Researcher: The target is a DUF721 domain-containing protein from Candidatus Yanofskybacteria.
Target sequence: MFKSLNSRIAKKYGKIAKIQNTNIEIEKSFKSFMTEQFGPVAKNISCTVVYDNKANYAVFKFTNKTAANELSLRINELKRFLDKSGLKIGRIIIQ
Starting antibody Fv, heavy chain then light chain, each numbered sequentially: VH: EVQLVESGGGLVQPGKSLKLSCEASGFEIKYGMLHWVRQAPGRGLESVAYIRGSGDNIKYADAVKGRFTVSRDNAKNLLFLQMNILKSEDTAMYYCARWHFGKEYWGQGTMVTVSS VL: DIQMTQSPSSLPASLGDRVTINCQASQDGPIIFNWYQQKPGKAPKLLIYYADDLADGVPSRFSGSGSGRDSSFTISSLESEDIGSYYCQQMSQNSVTFGPGTKLEIK

Predicted structure:
């Protein structure tokens, strides 16, 4: 029982920061993917990503119905693009 | 302002080849989706092939797989359809079309007639 | 390829009628449905995209709906200019397919 309360709190914050960094990395890679698919107009498309590490899926939430529909046609391409970036996502969910 | 103009159609014998072109203006063909759609006389629309995004996203209808090839020249804004081993059932008006974020544009078509 | 059915294949109707055309894809999955009008000798014209969005310049008497494998297209009050052929189209991950079409005629 070596670990102090501060040590346990630091581990919890480290895990939260890693989860947030993964979400940011997925969002960043997604933006690059959309630019490759649609060109400069894609920079006006945004989504929020929530990655579930245990179930290995990512939820892409859009406010823009058009972007969500267009992404639904490119899920396999998005998976391959993320995999090349070192982001192996088992399942992609679009909302 | 967005325009698509098909060319290269004509009369050709079965077993021969023909190459169709589609000249695009008002947008860059390297982005979005471009496809070839055909319509036999008196018949419905049939999707032939399309190319999306990076150019690794090319798909063909089962009826033309192995015989037709889609390609593009991004610098010249040209889309191509190489049609090999043509059959009488390939007789149709061939349209070039563009899909981009809920907007779709069509050319006027180029007629291909495959007859002996 | 995903097969598409569309009914009816021919639709005689009177001016002012409400007409509905139905379309079904053979497979489930994320499917985008679009609807096109085609006049004789002309290229098709997009009317409805993403199942229920009205294309630019299309009158509000046209509407669409869809979920899963199914889509419907409706003209709320038929006008003489609406005569022509109507096609549904699906777009999915690896496929784009048109329905067989519906010929809309004034009776």
């Amino acid at each position: 029982m070596f670990k102090s309360l501060n040590s346990r709190i630091a581990k919890k914050y480290g895990k939260i920061a890693k989860i947030q960094n993964t979400n940011i990395e997925i969002e960043k890679s997604f933006k690059s993917f959309m630019t490759e698919q649609f060109g400069p107009v894609a920079k006006n498309i945004s989504c929020t990503v929530v990655y579930d590490n245990k179930a290995n899926y990512a939820v892409f939430k859009f406010t823009n119905k058009t972007a969500a529909n267009e992404l639904s046609l490119r899920i396999n391409e998005l998976k391959r693009f993320l995999d090349k970036s070192g982001l192996k996502i088992g399942r992609i969910i679009i909302q | 302002e967005v325009q698509l103009v098909e060319s290269g159609g004509g009369l050709v014998q079965p077993g021969k080849s023909l190459k169709l072109s589609c000249e695009a203006s008002g947008f860059e063909i390297k982005y979005g989706m471009l496809h070839w759609v055909r319509q036999a006389p008196g018949r419905g629309l049939e999707s032939v092939a399309y190319i999306r995004g990076s150019g690794d996203n090319i798909k063909y209808a089962d009826a033309v797989k192995g015989r037709f090839t889609v390609s593009r020249d991004n610098a010249k804004n040209l889309l191509f359809l190489q049609m090999n081993i043509l059959k009488s059932e390939d007789t149709a008006m061939y349209y070039c079309a563009r899909w981009h974020f809920g907007k779709e544009y069509w050319g006027q078509g180029t007629m291909v007639t495959v007859s002996s | 390829d995903i097969q598409m059915t569309q009914s009816p294949s021919s639709l005689p109707a009177s001016l002012g009628d409400r007409v509905t055309i139905n379309c079904q894809a053979s497979q489930d999955g994320p499917i985008i449905f679009n609807w096109y009008q085609q006049k004789p000798g002309k290229a098709p014209k997009l009317l409805i995209y993403y199942a229920d969005d009205l294309a630019d310049g299309v009158p509000s008497r046209f509407s669409g709906s869809g979920s899963g494998r199914d889509s419907s297209f409706t003209i709320s009050s038929l006008e003489s200019e609406d005569i022509g052929s109507y096609y549904c189209q699906q777009m999915s991950q690896n496929s784009v397919t048109f329905g067989p079409g519906t010929k809309l005629e004034i009776k």
Structures and outcomes here are all computed, so any change in binding is a prediction, not a measurement.
Trial 1 takes the starting design as the reference and makes heavy-chain Y31→F + W99→A, in CDR-H1 and CDR-H3. What happens?

Modeller: The double mutant is expected to be a much weaker binder, so the reference stays. Y31 packs against target Q37, F38, G39 and P40, while W99 hydrogen-bonds to target E70. The variant has no trustworthy pose to compare. Alanine cannot replace tryptophan's bulk or its hydrogen bond, which may matter more than tyrosine's lost hydroxyl, but the trial doesn't separate the two.

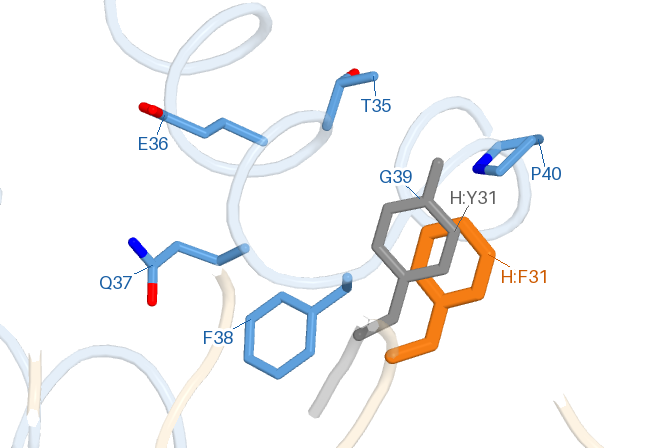
Heavy-chain Y31→F laid onto the earlier design's pose, near target Q37, F38 and P40; the old side chain is gray, the new one orange and the target blue. In every panel, a dashed line is a polar contact in that particular model; the description keeps to bonds found in a majority of the models.

Researcher: Trial 2 is heavy-chain R52→G, in CDR-H2. How does it compare?

Modeller: It is a poorer predicted binder, and the reference is kept. R52 packs on target L73 and its side chain hydrogen-bonds to L73's backbone, although it also sits near the like-charged R74. G52 has no steady target contact. Losing the whole side chain probably costs more than easing that repulsion gains.

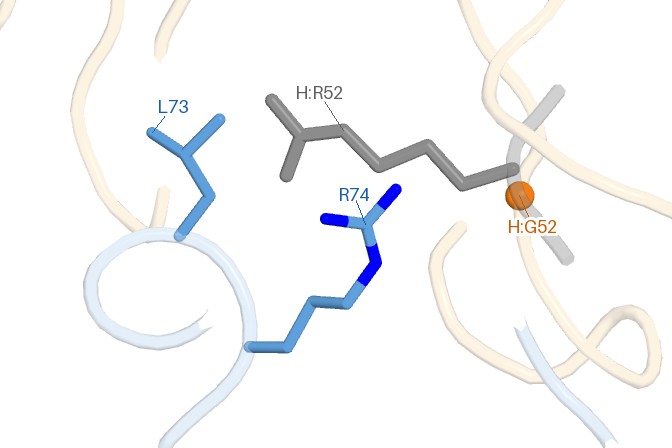
Heavy-chain R52→G, with target L73 and R74.

Researcher: Trial 3 turns to CDR-H3, with heavy-chain H100→F. Does the ring change matter?

Modeller: Yes: by the model, this variant is more likely to bind, and it becomes the new reference. H100 packs on target F38; F100 keeps that contact and adds V41. A nonpolar aromatic ring likely suits these two hydrophobic residues better than histidine does.

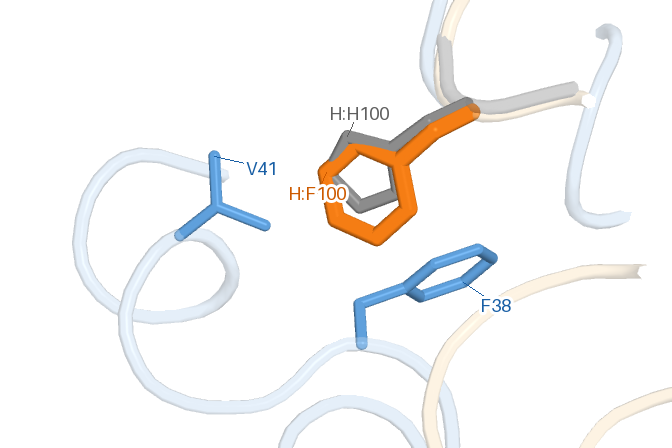
Heavy-chain H100→F, beside target F38 and V41.

Researcher: With F100 in place, trial 4 combines heavy-chain Y31→R + G53→T, in CDR-H1 and CDR-H2. What is the result?

Modeller: A weaker binder is expected, so the pair is dropped. Y31 spans target E36 to P40, whereas R31 packs only on F38 and G39. T53 does gain packing and a hydrogen bond with Q37, which G53 hardly contacts, but G32's backbone bond to Q37 disappears. Losing the aromatic ring at 31 may outweigh the gain at 53, though the mutations are not tested apart.

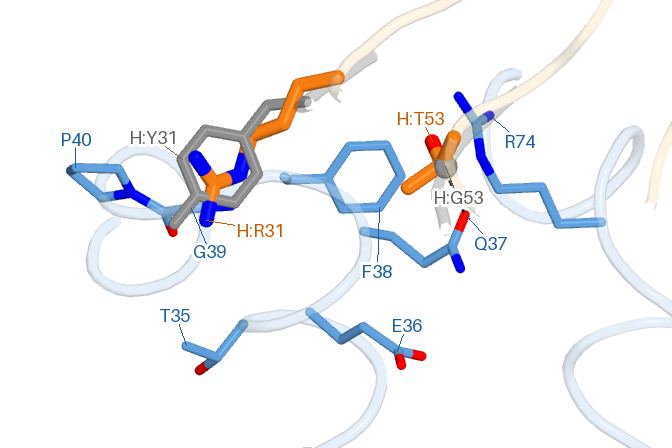
Heavy-chain Y31→R and G53→T, around target Q37, F38 and P40.

Researcher: Trial 5 moves to the light chain, with M91→L in CDR-L3. Is one hydrophobic side chain as good as the other?

Modeller: Not here: the leucine variant is a poorer predicted binder, and M91 stays. Both side chains pack on target L73. Elsewhere, heavy-chain R52 gains a salt bridge with E77, while light-chain Q93 loses its hydrogen bond to that same residue. These mixed shifts don't explain the result.

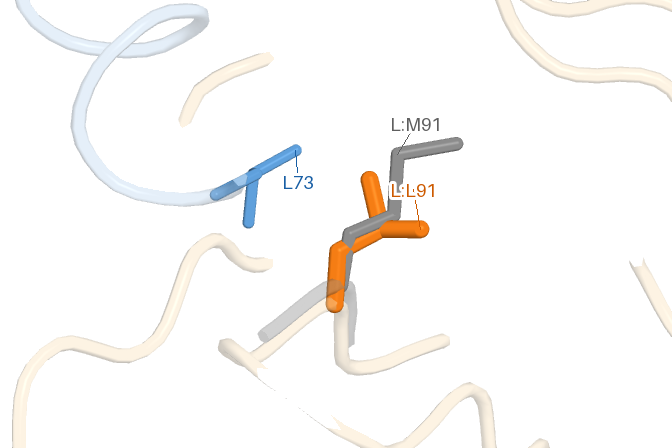
Light-chain M91→L, against target L73.

Researcher: Trial 6 is light-chain P30→F, in CDR-L1. What does the larger side chain do?

Modeller: It leaves predicted binding about level, so the reference is unchanged. P30 only grazes target S72, while F30 packs on N69, S72 and L73. Heavy-chain R52 also gains a salt bridge with E77. More contacts don't bring a better prediction, and the structure doesn't show why.

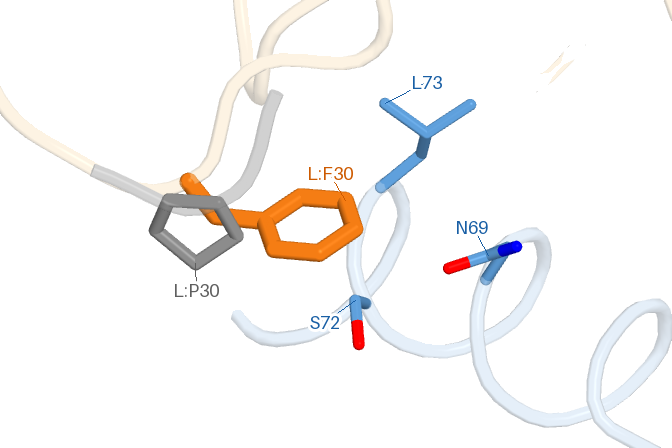
Light-chain P30→F, near target N69, S72 and L73.

Researcher: Trial 7 joins heavy-chain G32→A with light-chain I32→Q + Y50→K, across CDR-H1, CDR-L1 and CDR-L2. How does the trio fare?

Modeller: By the model it is far less likely to bind, and the reference holds. In that reference, heavy-chain G32 shares a backbone hydrogen bond with target Q37, light-chain I32 packs on N69 and L73, and light-chain Y50 packs on T66, N69 and E70 and hydrogen-bonds to E70. The variant's pose is too uncertain to read. Polar glutamine is a doubtful partner for L73, but no single mutation can be blamed.

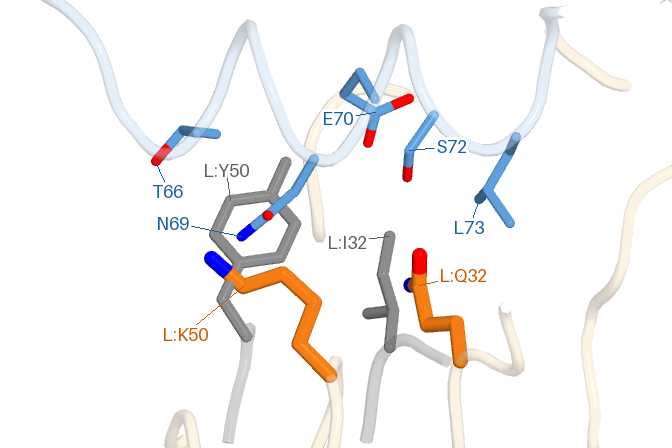
Light-chain I32→Q and Y50→K, around target T66, N69, E70 and L73.

Researcher: Trial 8 pairs heavy-chain G32→L with light-chain S92→G, in CDR-H1 and CDR-L3. What comes of it?

Modeller: A much weaker binder is expected, and neither mutation is carried forward. G32 contacts target Q37 through its backbone; S92 only brushes L73. Again the model gives no dependable pose. Leucine's bulk may not fit where glycine sits against the target, but S92→G is not ruled out as a contributor.

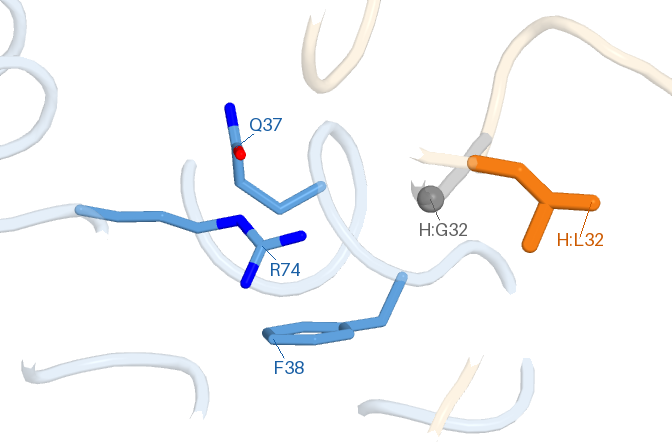
Heavy-chain G32→L, near target Q37, F38 and R74.

Researcher: Trial 9 is heavy-chain S54→K, in CDR-H2, + light-chain Y50→V, in CDR-L2. Where does that land?

Modeller: Far below the reference in predicted binding, so both are rejected. K54 keeps S54's packing on target E36 and adds a salt bridge to it. V50, however, packs only on K65 and N69, giving up Y50's contacts with T66 and E70, including the E70 hydrogen bond. Valine can offer neither a ring nor a hydroxyl, a plausible cause, though the mutations are unseparated.

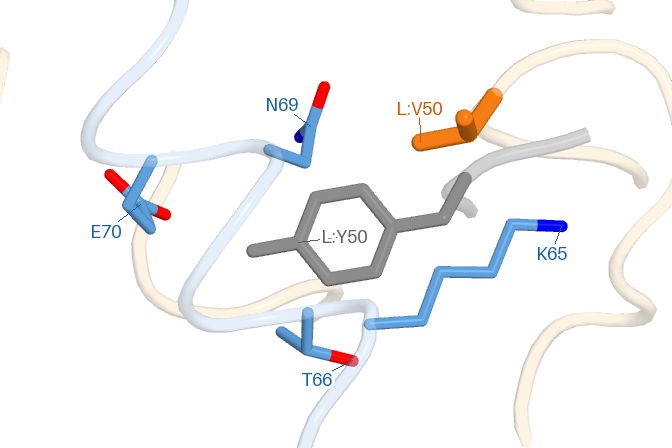
Light-chain Y50→V, with target K65, T66, N69 and E70.

Researcher: Trial 10 tries heavy-chain M33→F, in CDR-H1. What does an aromatic do there?

Modeller: It makes a poorer predicted binder, and M33 remains. M33 has no steady target contact, and F33 just touches L73 and R74. Nearby, G32's backbone bond to target Q37 goes, while R52 gains a salt bridge with E77 and S54 a hydrogen bond to E36. With losses and gains together, the contacts don't settle the cause.

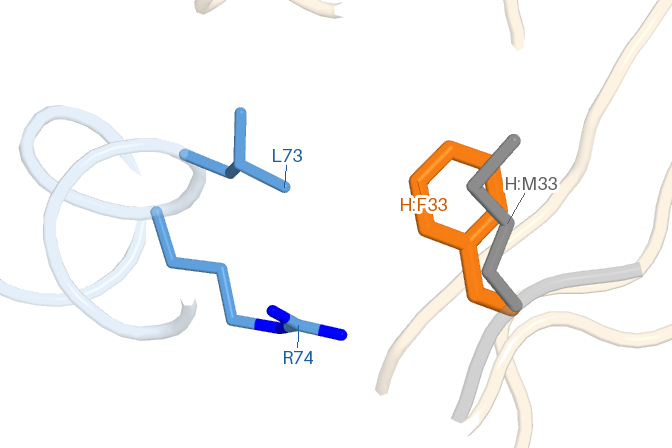
Heavy-chain M33→F, close to target L73 and R74.

Researcher: Trial 11 puts charge into the same region: heavy-chain M33→E + G55→R, in CDR-H1 and CDR-H2. And the outcome?

Modeller: The pair is a better predicted binder and becomes the reference. Neither original residue steadily touches the target. R55 now packs on E36 and forms a salt bridge with it, though K84 is a like-charged neighbour. E33 sits near E70, also like-charged. The opposite-charge pairing at 55 is the likelier help, but the trial cannot assign credit.

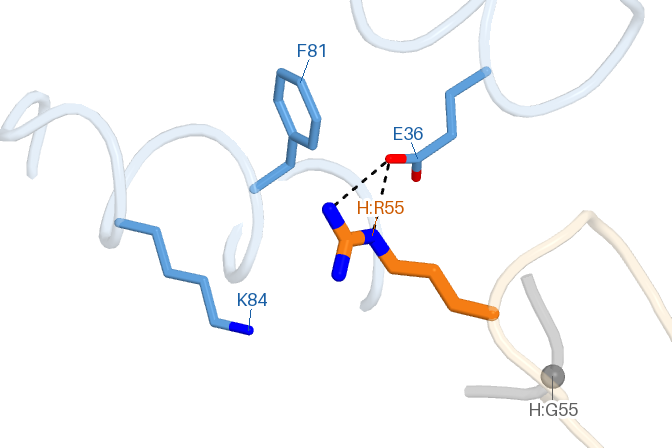
Heavy-chain G55→R, with target E36, F81 and K84.

Researcher: From that reference, trial 12 makes three heavy-chain mutations, Y31→N + S54→F + F100→Y, one in each CDR. How do they do together?

Modeller: Together they are expected to bind less well, so all three are discarded. N31 keeps only F38 of Y31's contacts with target E36, F38 and G39. F54 still packs on E36 but loses S54's hydrogen bond to its backbone. Y100 gains a hydrogen bond to F38's backbone but no longer packs on V41. Reduced hydrophobic contact is a reasonable suspect, with the shares unknown.

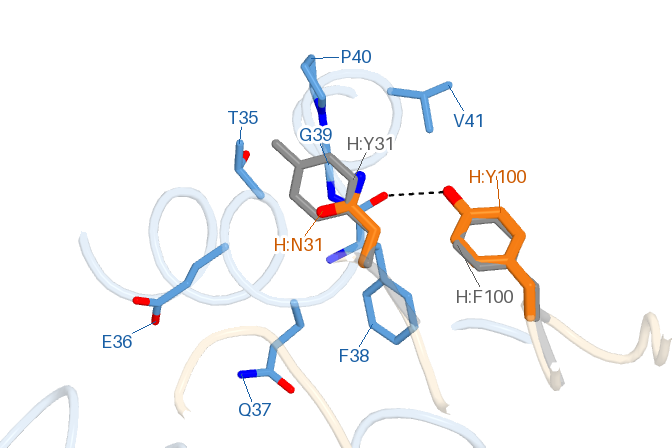
Heavy-chain Y31→N and F100→Y, around target E36, F38 and V41.

Researcher: Trial 13 combines heavy-chain D56→W, in CDR-H2, with light-chain P30→F + I32→L, in CDR-L1. Does the set change the prediction?

Modeller: It does, for the better: this variant is more likely to bind, by the model, and is the new reference. F30 packs on target S72 and L73, where P30 barely reaches S72. L32 keeps I32's packing on N69 and L73, and W56, like D56, has no steady contact. Heavy-chain F101 gains A67 and a backbone bond to E70, while R55 loses its E36 salt bridge. Added hydrophobic contact at L73 may help, yet P30→F alone is neutral in trial 6, so credit stays with the set.

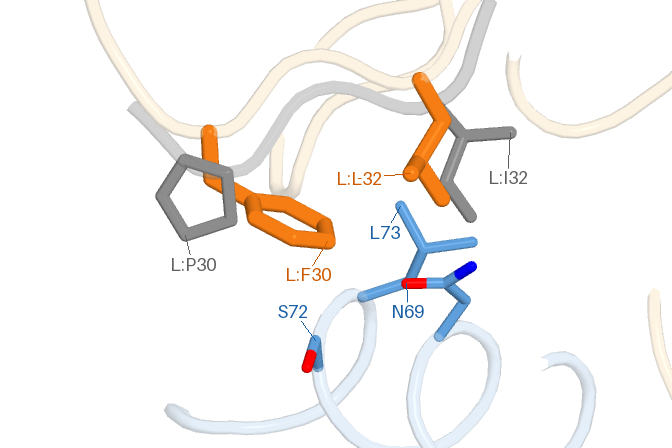
Light-chain P30→F and I32→L, beside target N69, S72 and L73.

Researcher: Trial 14 is light-chain D53→S, in CDR-L2. Is the acid needed?

Modeller: Apparently not: predicted binding is about the same, and the reference stays. D53 only skims target K65 and T66 in this reference, and S53 has no steady contact. Neighbouring D52 still pairs with K65, which may make a second acid redundant.

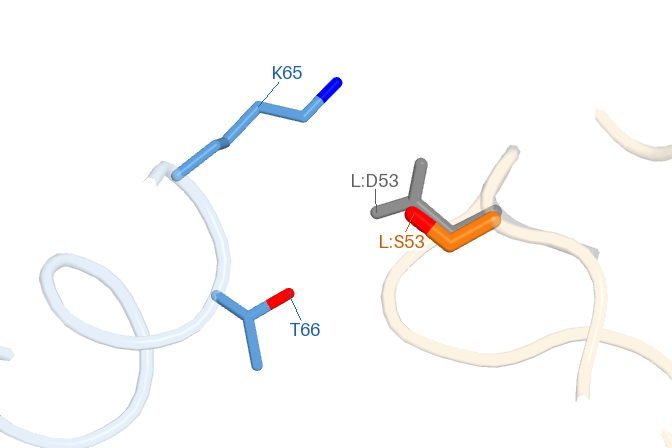
Light-chain D53→S, near target K65 and T66.

Researcher: Trial 15 returns to CDR-H1 with heavy-chain Y31→W. Can a bigger aromatic serve?

Modeller: It serves about equally well in the prediction, so Y31 is retained. Y31 packs on target E36, F38 and G39; W31 covers Q37, F38, G39 and P40. Light-chain D52 loses its salt bridge with K65. Keeping an aromatic ring on F38 probably accounts for the tolerance.

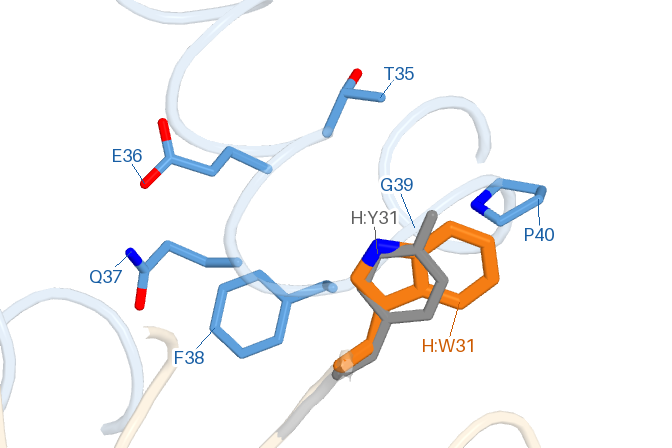
Heavy-chain Y31→W, over target Q37, F38 and P40.

Researcher: Trial 16 pairs heavy-chain F101→Y, in CDR-H3, with light-chain Y49→N, in the framework. What follows?

Modeller: A poorer predicted binder follows, and the reference is kept. Y101 still packs on target F38, I45, T66 and A67 and gains a hydrogen bond to N64, but F101's packing and backbone bond with E70 are lost. N49 loses Y49's faint touch on T66. Tyrosine's polar hydroxyl may suit this largely hydrophobic patch less well, though Y49→N could contribute.

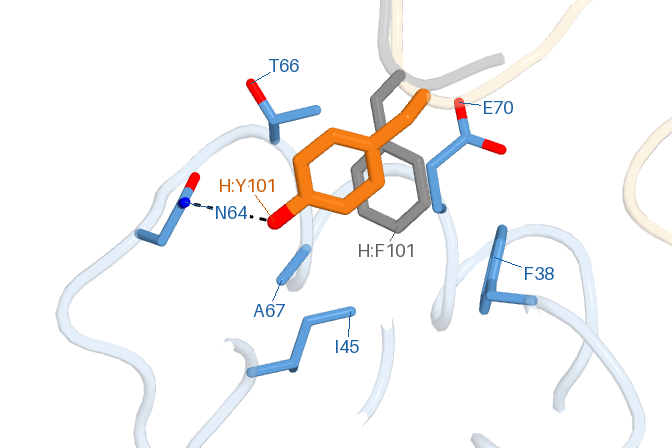
Heavy-chain F101→Y, among target F38, I45, N64, A67 and E70.

Researcher: Trial 17 tests heavy-chain G32→A by itself, in CDR-H1. What does the extra methyl do?

Modeller: Little, by the model: predicted binding is essentially unchanged, and G32 stays. A32 loses the backbone hydrogen bond to target Q37, and F100 no longer packs on F38. That bond therefore seems dispensable here, and a methyl is probably small enough to be tolerated.

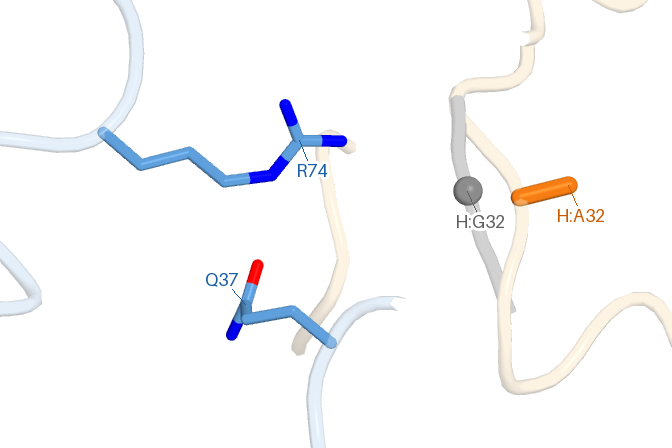
Heavy-chain G32→A, near target Q37 and R74.

Researcher: Trial 18 is heavy-chain R52→K, in CDR-H2. Does keeping the positive charge suffice?

Modeller: It does not: K52 is expected to give a weaker binder, and R52 remains. R52 packs on target L73 and R74. K52 hydrogen-bonds to L73's backbone and packs on R74, but loses the packing on L73. That loss is shared with R52→G, so arginine's reach over L73 may matter more than its charge.

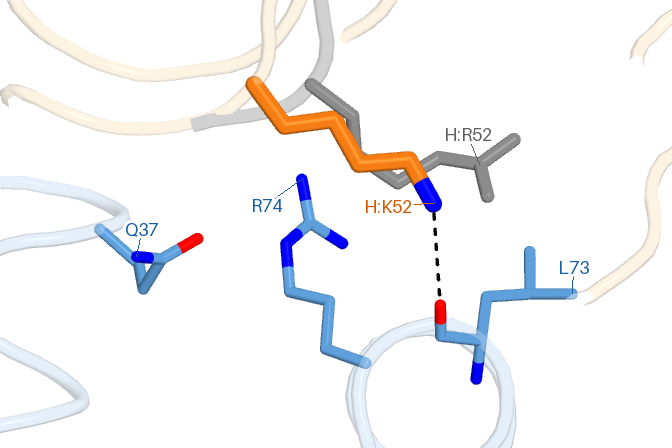
Heavy-chain R52→K, with target Q37, L73 and R74.

Researcher: Which design stands as the overall best?

Modeller: The trial 13 variant, which is predicted to bind far better than the starting design. It carries heavy-chain M33→E, G55→R, D56→W and H100→F, and light-chain P30→F and I32→L.
Final sequence, heavy chain then light chain: VH: EVQLVESGGGLVQPGKSLKLSCEASGFEIKYGELHWVRQAPGRGLESVAYIRGSRWNIKYADAVKGRFTVSRDNAKNLLFLQMNILKSEDTAMYYCARWFFGKEYWGQGTMVTVSS VL: DIQMTQSPSSLPASLGDRVTINCQASQDGFILFNWYQQKPGKAPKLLIYYADDLADGVPSRFSGSGSGRDSSFTISSLESEDIGSYYCQQMSQNSVTFGPGTKLEIK

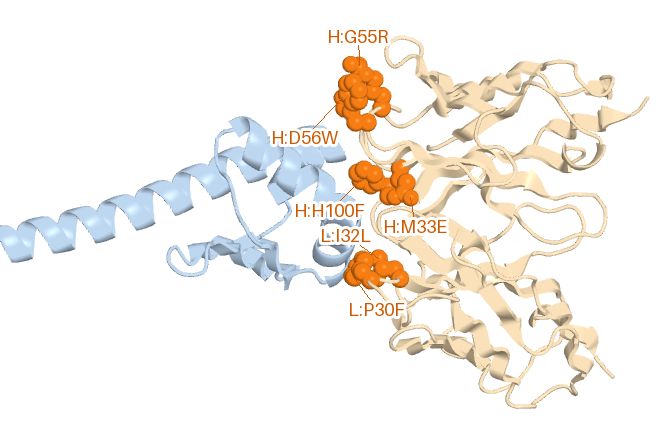
The whole final complex, target pale blue and binder pale orange, with side chains that differ from the start as orange spheres.

Researcher: What does this target want from a binder?

Modeller: The predictions favor aromatic side chains around target F38. Heavy-chain 31 accepts tyrosine or tryptophan, while arginine and asparagine appear only in weaker combinations. Phenylalanine is favored at heavy-chain 100, the clearest single gain, and at 101, where it also reaches I45 and A67.

Around target L73, they favor arginine at heavy-chain 52, since both glycine and lysine do worse, and methionine at light-chain 91. Phenylalanine at light-chain 30 and leucine at 32 belong to a successful set, without individual proof.

For polar partners, light-chain Y50 and heavy-chain W99 both hydrogen-bond to target E70, and replacing either coincides with a large predicted loss, always alongside other mutations. Light-chain D52 offers an acid to K65 and is never mutated; the acid at 53 looks optional.

What to avoid is trimming the side chains that cover F38 and L73, and probably bulk at heavy-chain 32, where alanine is tolerated but leucine appears in a much weaker pair. Nor is a new contact enough by itself: several variants gain salt bridges or hydrogen bonds and are still predicted to bind less well.